Side-chain choices in a minibinder against a YkgJ family protein

The target is a YkgJ family cysteine cluster protein from Methanothrix.

Target sequence: MDENGPLRKPFSYQLTGMVHITKQNPEPWYREGLRFECIRCGRCCRSQGIVWVSPEECSAIADFLGVSQDVLIRDYLLECEHGFVLRDHLDMSCVMLQGDRCIIYPARPHQCRSYPFWAEILESRDAWLSEASRCPGINRGRLWSFRDIRERMLK

Starting minibinder sequence: QSLADLRRRIGFIAERITHTPRMRMFKEFLLRLLRNQPNFSADDVRIIIKVLQSYLRRMSGEGRERYGDDIEALIRDLFAYLAELR

Computed backbone of the complex, before any changes:
Amino acid sequence: MDENGPLRKPFSYQLTGMVHITKQNPEPWYREGLRFECIRCGRCCRSQGIVWVSPEECSAIADFLGVSQDVLIRDYLLECEHGFVLRDHLDMSCVMLQGDRCIIYPARPHQCRSYPFWAEILESRDAWLSEASRCPGINRGRLWSFRDIRERMLK
Amino acid sequence: QSLADLRRRIGFIAERITHTPRMRMFKEFLLRLLRNQPNFSADDVRIIIKVLQSYLRRMSGEGRERYGDDIEALIRDLFAYLAELR
């Protein structure tokens, strides 16, 4: 018997990050899953806003690039209270973008790895379709089940 | 555009826009920057623009209709302010 007992419907509220879902609300609009496949086009690296990098992610990125953390912080990051923010090129694209490729793709921060499964993009079908106009990988490729999406949002 | 006006408009937007963990981090970042930086460096202005552009791109429904034009105008004025910085 799990800790929440037999009534499990409200579980989706806590797992989706969508604050509007309650015990009495229907399942999220994307309950049957969504298709997504990154085609490595680099578009999100030009439009994502600031990218948070935790100290643990900083270490992983430095290891991936083969540089010290001091070099990574000096050349690629802005230090802030609880971690770091990726710097930008002069054209305001992410500092890690070279051409159309992210040079740290396998070591991307969680924010980038979880895209497009962010709470604000998943809040409605309209938000998802709007993001699809910007990301050619949305509505293509493998089917991400509701459970797959939930796990990616959390991790 | 005066710095005081820009700061008020940034604060107004930041206080009214977020219901998710990621957007909340943007809110907290903007509010801390307003509190701790009496003057904006060029880097500060670029970051603020980038956050506002990200907000605008992902706003929908009522929020977009209520604040979209104000955010677009603020972004334009921030670009103008940035052009005056060295």
């Amino acid at each position: 018997m799990d800790e929440n007992g037999p009534l499990r419907k409200p579980f989706s509220y806590q797992l989706t990050g969508m604050v509007h879902i309650t015990k009495q609300n229907p399942e999220p609009w994307y309950r049957e899953g969504l298709r997504f496949e990154c085609i490595r086009c680099g578009r999100c690296c030009r439009s994502q806003g600031i990218v948070w990098v935790s100290p643990e992610e900083c270490s992983a990125i430095a290891d991936f690039l083969g540089v010290s953390q001091d070099v990574l912080i000096r050349d690629y990051l802005l230090e802030c209270e609880h971690g770091f923010v990726l710097r930008d090129h002069l054209d305001m694209s992410c500092v890690m973008l070279q051409g159309d490729r992210c040079i740290i793709y396998p070591a991307r921060p969680h924010q980038c790895r979880s895209y497009p499964f962010w709470a604000e993009i998943l809040e409605s079908r309209d938000a998802w379709l709007s993001e699809a106009s910007r990301c050619p990988g949305i509505n293509r490729g493998r089917l991400w089940s509701f459970r797959d999406i939930r796990e990616r949002m959390l991790k | 555009q005066s710095l005081a006006d820009l700061r008020r408009r940034i604060g107004f937007i930041a206080e009214r826009i977020t219901h998710t963990p990621r957007m909340r981090m943007f809110k907290e970042f903007l509010l801390r920057l307003l509190r701790n930086q009496p003057n904006f460096s060029a880097d500060d202005v670029r970051i603020i623009i980038k956050v506002l552009q990200s907000y605008l791109r992902r706003m929908s429904g009522e929020g977009r209709e209520r604040y979209g034009d104000d955010i677009e105008a603020l972004i334009r004025d921030l670009f103008a302010y940035l052009a005056e910085l060295r």

All structures and changes in binding described here are computed predictions, unconfirmed by measurement.

Q: The starting design is the first incumbent, or best design so far. What does Arg22Thr, in the binder's second helix, do to it?

A: The variant is predicted to bind about as well, so the incumbent stays. Arg22 lies against target Gln111 and Trp118 and forms a salt bridge with target Glu120, which the short threonine only grazes. The binder shifts, losing its Arg58 salt bridge but gaining hydrogen bonds to target Ile50 and Tyr115, which may compensate.

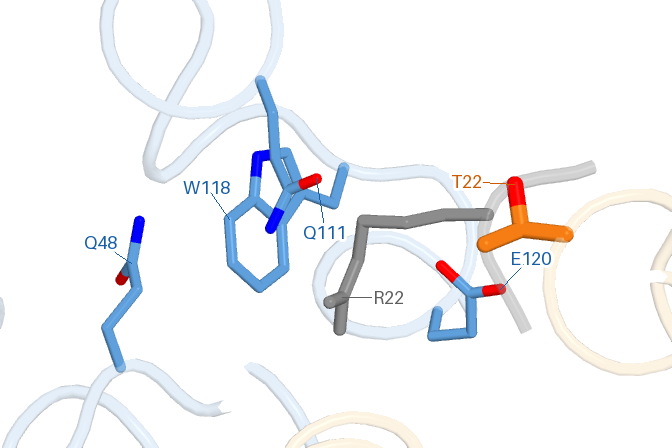
Arg22Thr, with the old side chain in gray, the new one in orange, and target Gln111, Trp118 and Glu120 in blue. The close-ups each come from a single predicted structure, whose polar contacts are dashed; only those that persist from model to model count as bonds in the text.

Q: How does Lys50Arg, in the binder's third helix, compare?

A: Predicted binding is essentially unchanged, and lysine is kept. Both positive side chains contact target Gly49 and Met92 and pair with target Asp88. Arginine adds a hydrogen bond to the Gly49 backbone, perhaps offset by binder Arg58 losing contact with target Trp118 and Glu120.

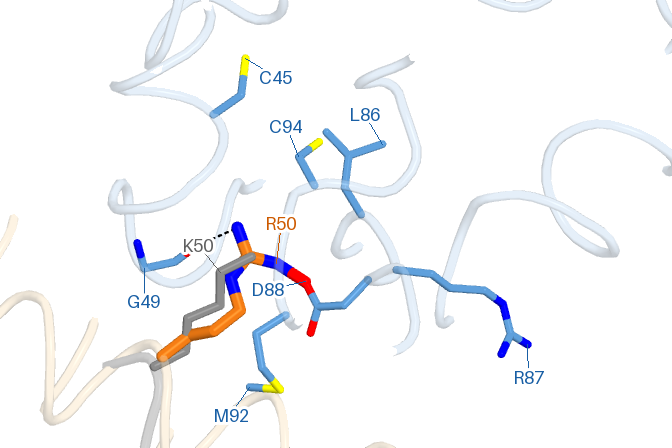
Lys50Arg beside target Gly49, Asp88 and Met92.

Q: What happens with Lys50Thr at the same position?

A: This variant is predicted to bind far worse and is set aside. It cannot be placed reliably on the target, so its contacts are unknown. Threonine has neither the reach nor the charge of lysine, making loss of the salt bridge to target Asp88 a plausible cause.

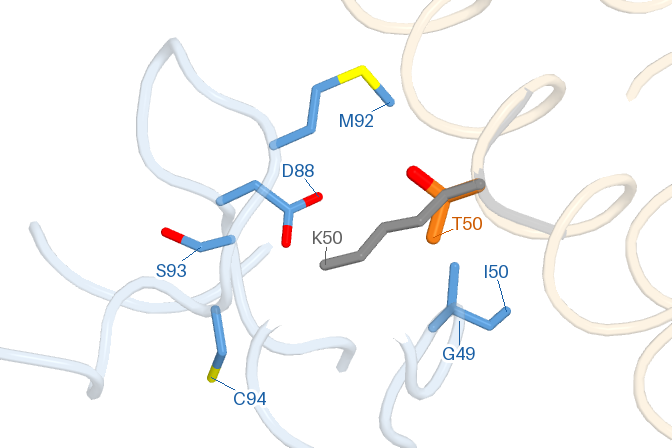
Lys50Thr laid onto the earlier design's pose, near target Gly49, Asp88 and Met92.

Q: What comes of combining Arg22Met with Arg58Gln, in the binder's third helix?

A: The pair is predicted to bind worse, and the incumbent stands. The arginines form salt bridges with target Glu120 and Glu131, respectively, which neutral replacements cannot do. Losing both charges beside this acidic patch may be the problem, but the variant has no dependable bound model, and neither mutation is tested alone.

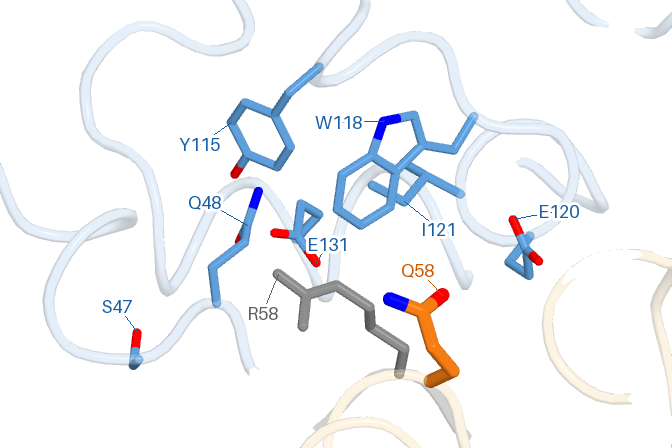
Arg58Gln among target Trp118, Glu120 and Glu131.

Q: How does the binder respond to Arg22Tyr?

A: There is little difference in predicted binding, so arginine remains. Tyrosine gives up the salt bridge with target Glu120 and hydrogen-bonds to target Gln111. As the binder repositions, its Ser54 bonds to the target Ile50 backbone, and its Arg57 takes over from Arg58 in pairing with target Glu131. The interface again seems able to rearrange around the loss of Arg22.

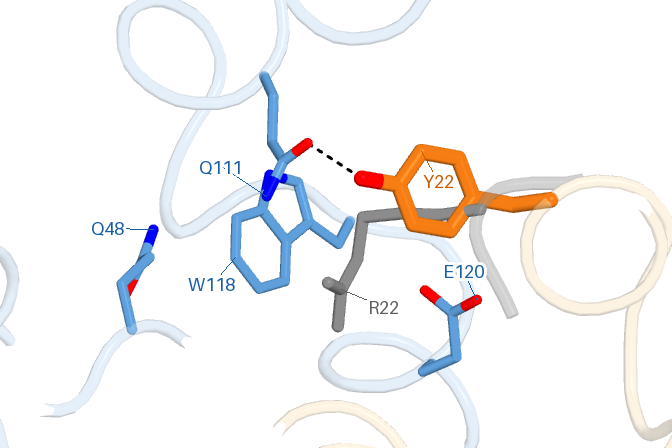
Arg22Tyr with target Gln111, Trp118 and Glu120.

Q: What is the effect of Met25Ile, in the binder's second helix, together with Lys50Val?

A: Binding is predicted to be far worse, and neither mutation is kept. In the incumbent, Met25 rests on target Trp52 and Lys50 pairs with target Asp88; the variant yields no trustworthy placement. The result resembles that of Lys50Thr, so losing lysine could be enough, though Met25Ile may contribute.

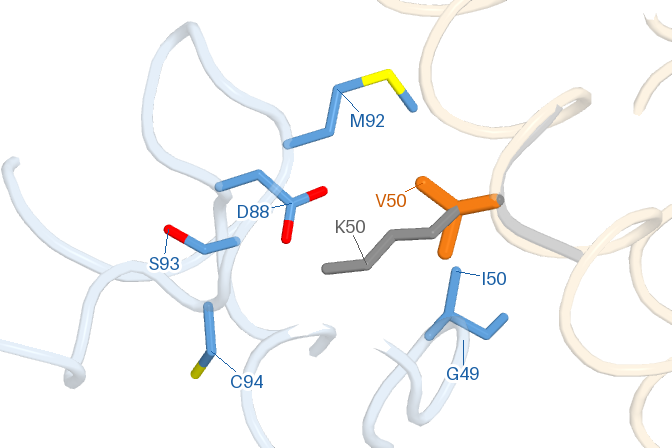
Lys50Val overlaid on the earlier design's pose, with target Gly49, Asp88 and Met92.

Q: How does Phe26Asp, in the binder's second helix, fare?

A: It is predicted to bind far better and becomes the incumbent. Phenylalanine lies against target Ile50. Aspartate preserves that contact and adds a hydrogen bond to target Trp52. Tryptophan is largely hydrophobic, but its ring NH can donate a hydrogen bond to a carboxylate, and supplying such a polar partner probably helps here.

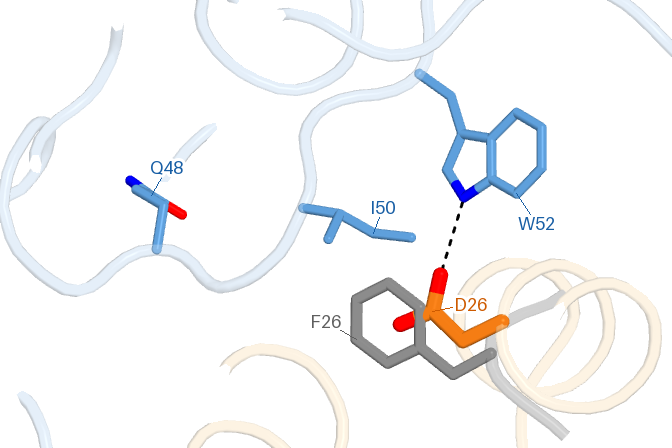
Phe26Asp next to target Gln48, Ile50 and Trp52.

Q: With Asp26 now in the binder, what does Ile49Val do in the third helix?

A: The two designs are predicted to bind similarly, and isoleucine stays. Valine is one carbon smaller but still meets target Met92, suggesting that the extra carbon adds little.

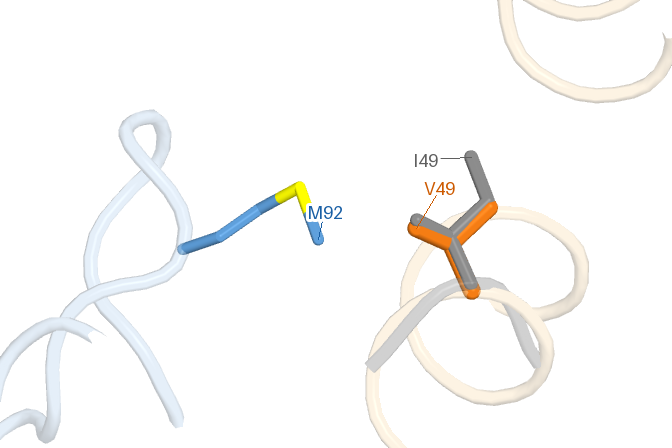
Ile49Val and target Met92, with the old binder laid onto the new pose.

Q: What follows from lengthening the binder's acidic side chain with Asp26Glu?

A: Predicted binding holds about level, so Asp26 is retained. Glutamate still contacts target Ile50 but hydrogen-bonds to its backbone instead of to target Trp52. Some contacts elsewhere disappear, including bonds to the backbone of target Ser47 and Met92, without evident cost. The site appears to accept either acid.

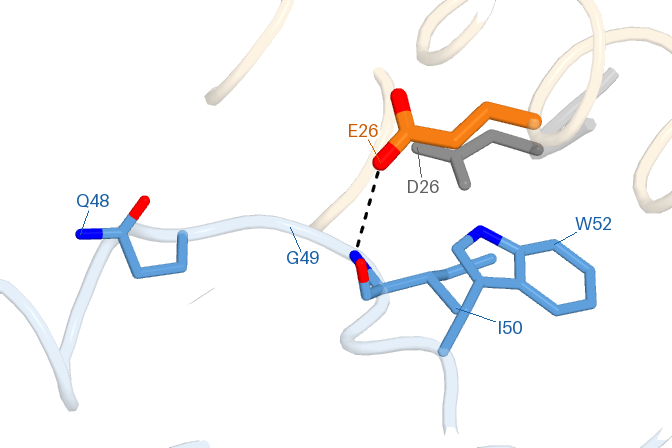
Asp26Glu alongside target Gly49, Ile50 and Trp52.

Q: How do Arg22Asn and Asp26Gly perform together?

A: The variant is predicted to bind worse and is dropped. Asn22 touches target Trp118 and Glu120 without a salt bridge, while Gly26, lacking a side chain, loses the hydrogen bond to target Trp52. The binder moves, gaining contact with target Leu78 while its Arg32 leaves target Glu81. Since earlier single mutations at position 22 are tolerated, glycine is the likelier cause, though this trial cannot separate them.

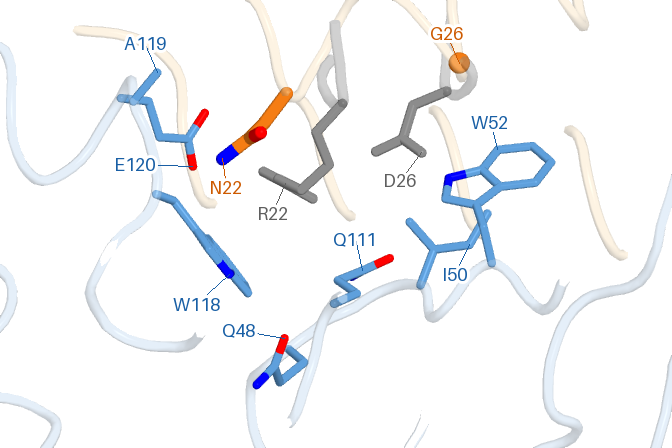
Arg22Asn and Asp26Gly with target Ile50, Trp52, Trp118 and Glu120.

Q: What about Asp26Thr with Arg32Ala, both in the binder's second helix?

A: Worse binding is predicted, leaving the incumbent in place. Threonine only brushes target Ile50 and Trp52, without aspartate's hydrogen bond. Alanine loses the salt bridge to target Glu81, although binder Arg35 picks up that partner. This replacement hints that the loss at position 26 matters more, but either mutation could contribute.

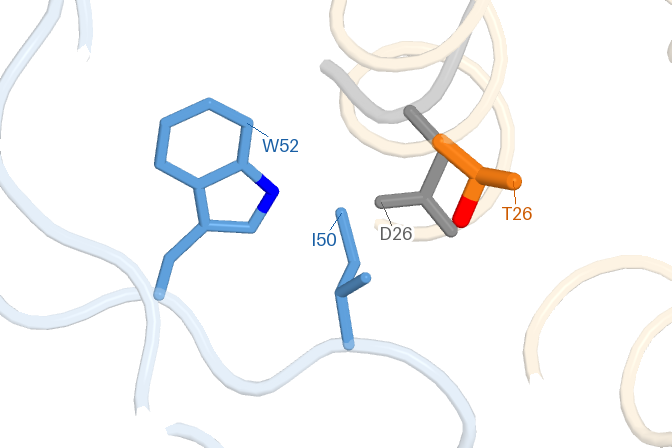
Asp26Thr near target Ile50 and Trp52.

Q: Where does Phe29Met in the second helix, paired with Arg46Tyr in the third, leave the binder?

A: It is predicted to bind much as before, and neither mutation is adopted. Methionine covers target Trp52 and Cys80 as phenylalanine does, and tyrosine takes arginine's place against target Met92. Both positions may need enough bulk to reach their partners more than one particular chemistry.

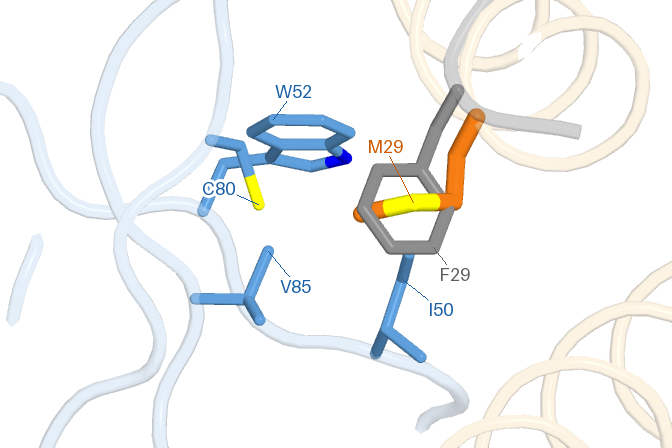
Phe29Met among target Ile50, Trp52, Cys80 and Val85.

Q: What happens when Arg22Val accompanies Arg57Tyr, in the binder's third helix?

A: This combination is predicted to bind worse and is not kept. Valine loses the salt bridge to target Glu120. Tyrosine removes a positive charge near target Arg134, but also loses the hydrogen bond to the target Ser47 backbone. The binder shifts, and its Thr20 no longer bonds to Glu120. Together these losses seem to outweigh any relief of repulsion.

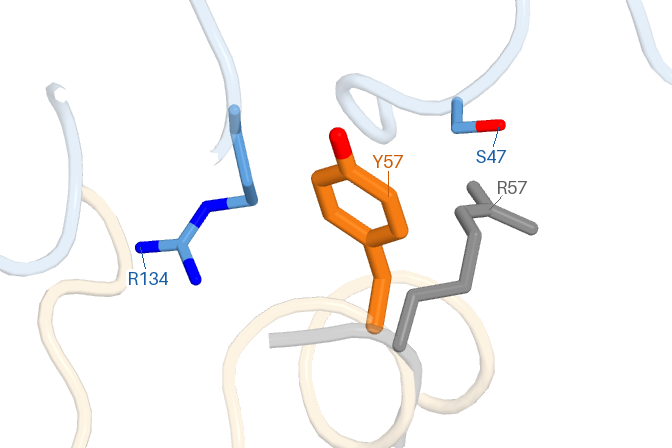
Arg57Tyr with target Ser47 and Arg134, the old binder superimposed on the new pose.

Q: How does the binder fare with Arg32Pro and Arg46Glu?

A: It is predicted to bind far worse, so both arginines stay. Position 32 loses its salt bridge with target Glu81, position 46 loses contact with target Met92, and the binder changes position. Proline may disrupt the second helix because it lacks a backbone NH, while glutamate may be unwelcome on a target surface bearing several acids. Their separate effects are unknown.

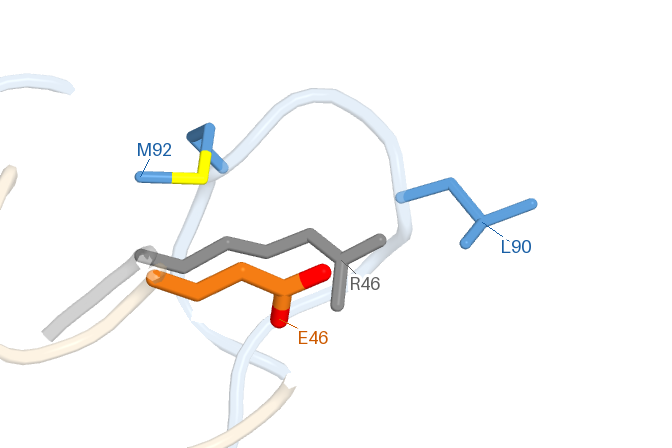
Arg46Glu beside target Leu90 and Met92.

Q: What does Asp26Tyr do on its own?

A: The variant is predicted to bind worse, and aspartate remains. Tyrosine keeps the contact with target Ile50 but lacks the hydrogen bond to target Trp52, and binder Phe29 loses touch with target Cys80. As with the original phenylalanine, an aromatic ring seems a poor substitute for a carboxylate here.

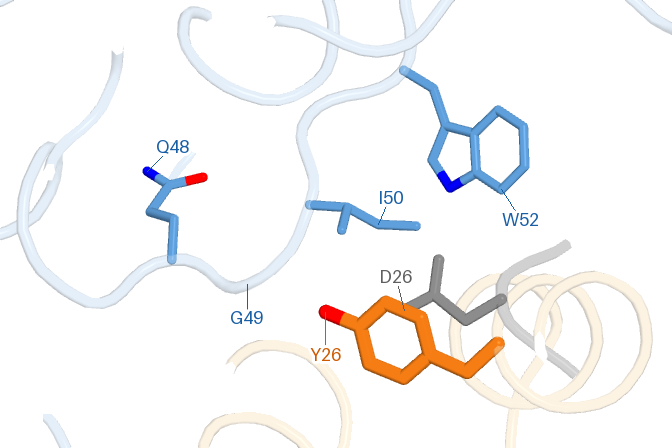
Asp26Tyr with target Gln48, Ile50 and Trp52.

Q: What results from Ile47Ala and Arg58Tyr, both in the binder's third helix?

A: The pair is predicted to bind better and becomes the incumbent. Alanine only skims target Ile50 and Leu78, where isoleucine sits more closely. Tyr58 trades arginine's salt bridge with target Glu131 for hydrogen bonds to target Gln48 and Glu131, and lies against target Trp118, Glu120 and Ile121. It also removes a positive charge near target Arg134. These contacts point toward tyrosine as the source of the gain, but no trial isolates it.

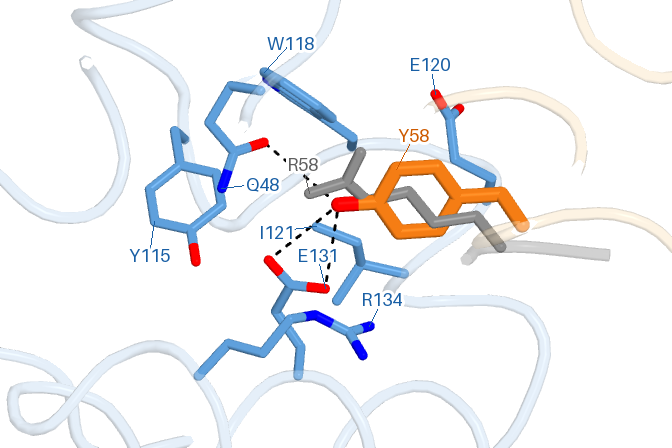
Arg58Tyr surrounded by target Gln48, Trp118, Ile121, Glu131 and Arg134.

The best design overall carries Phe26Asp, Ile47Ala and Arg58Tyr. It is predicted to bind far better than the start, and its interface is modelled with confidence.

Final sequence: QSLADLRRRIGFIAERITHTPRMRMDKEFLLRLLRNQPNFSADDVRAIIKVLQSYLRYMSGEGRERYGDDIEALIRDLFAYLAELR

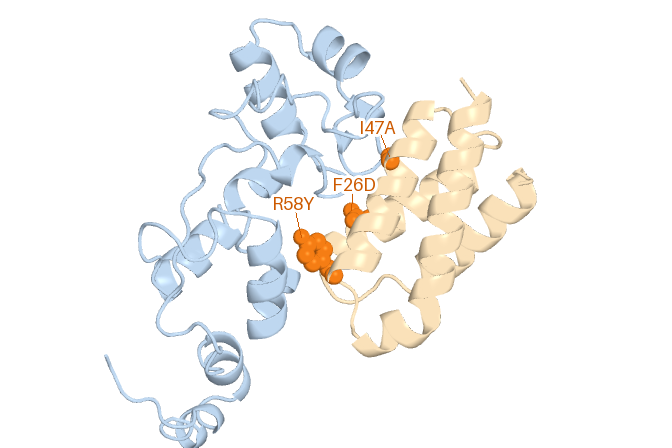
The whole final complex, with the target pale blue, the binder pale orange and the side chains that differ from the start as orange spheres.

Against this target, the predictions favor an interface carried by the binder's second and third helices. The clearest preference is for an acid at binder position 26, where aspartate or glutamate can hydrogen-bond at the target's Ile50 and Trp52 patch. Binder position 50 favors a long, positive side chain, lysine or arginine, that reaches target Asp88. Tyrosine at binder position 58, tested only alongside Ala47, offers both ring packing and hydrogen bonding around target Trp118 and Glu131.

Other binder positions appear more flexible. Phenylalanine or methionine serves at 29, arginine or tyrosine at 46, and isoleucine or valine at 49, all with their packing preserved. Position 22 accepts threonine or tyrosine in the starting design, although the binder shifts in response.

The predictions disfavor aromatic residues at binder position 26 and short, neutral ones at 50. With less certainty, because the mutations come in pairs, they also disfavor glycine or threonine at 26, removing Arg22 together with Arg57 or Arg58, and combining a helix-breaking proline at 32 with an acid at 46.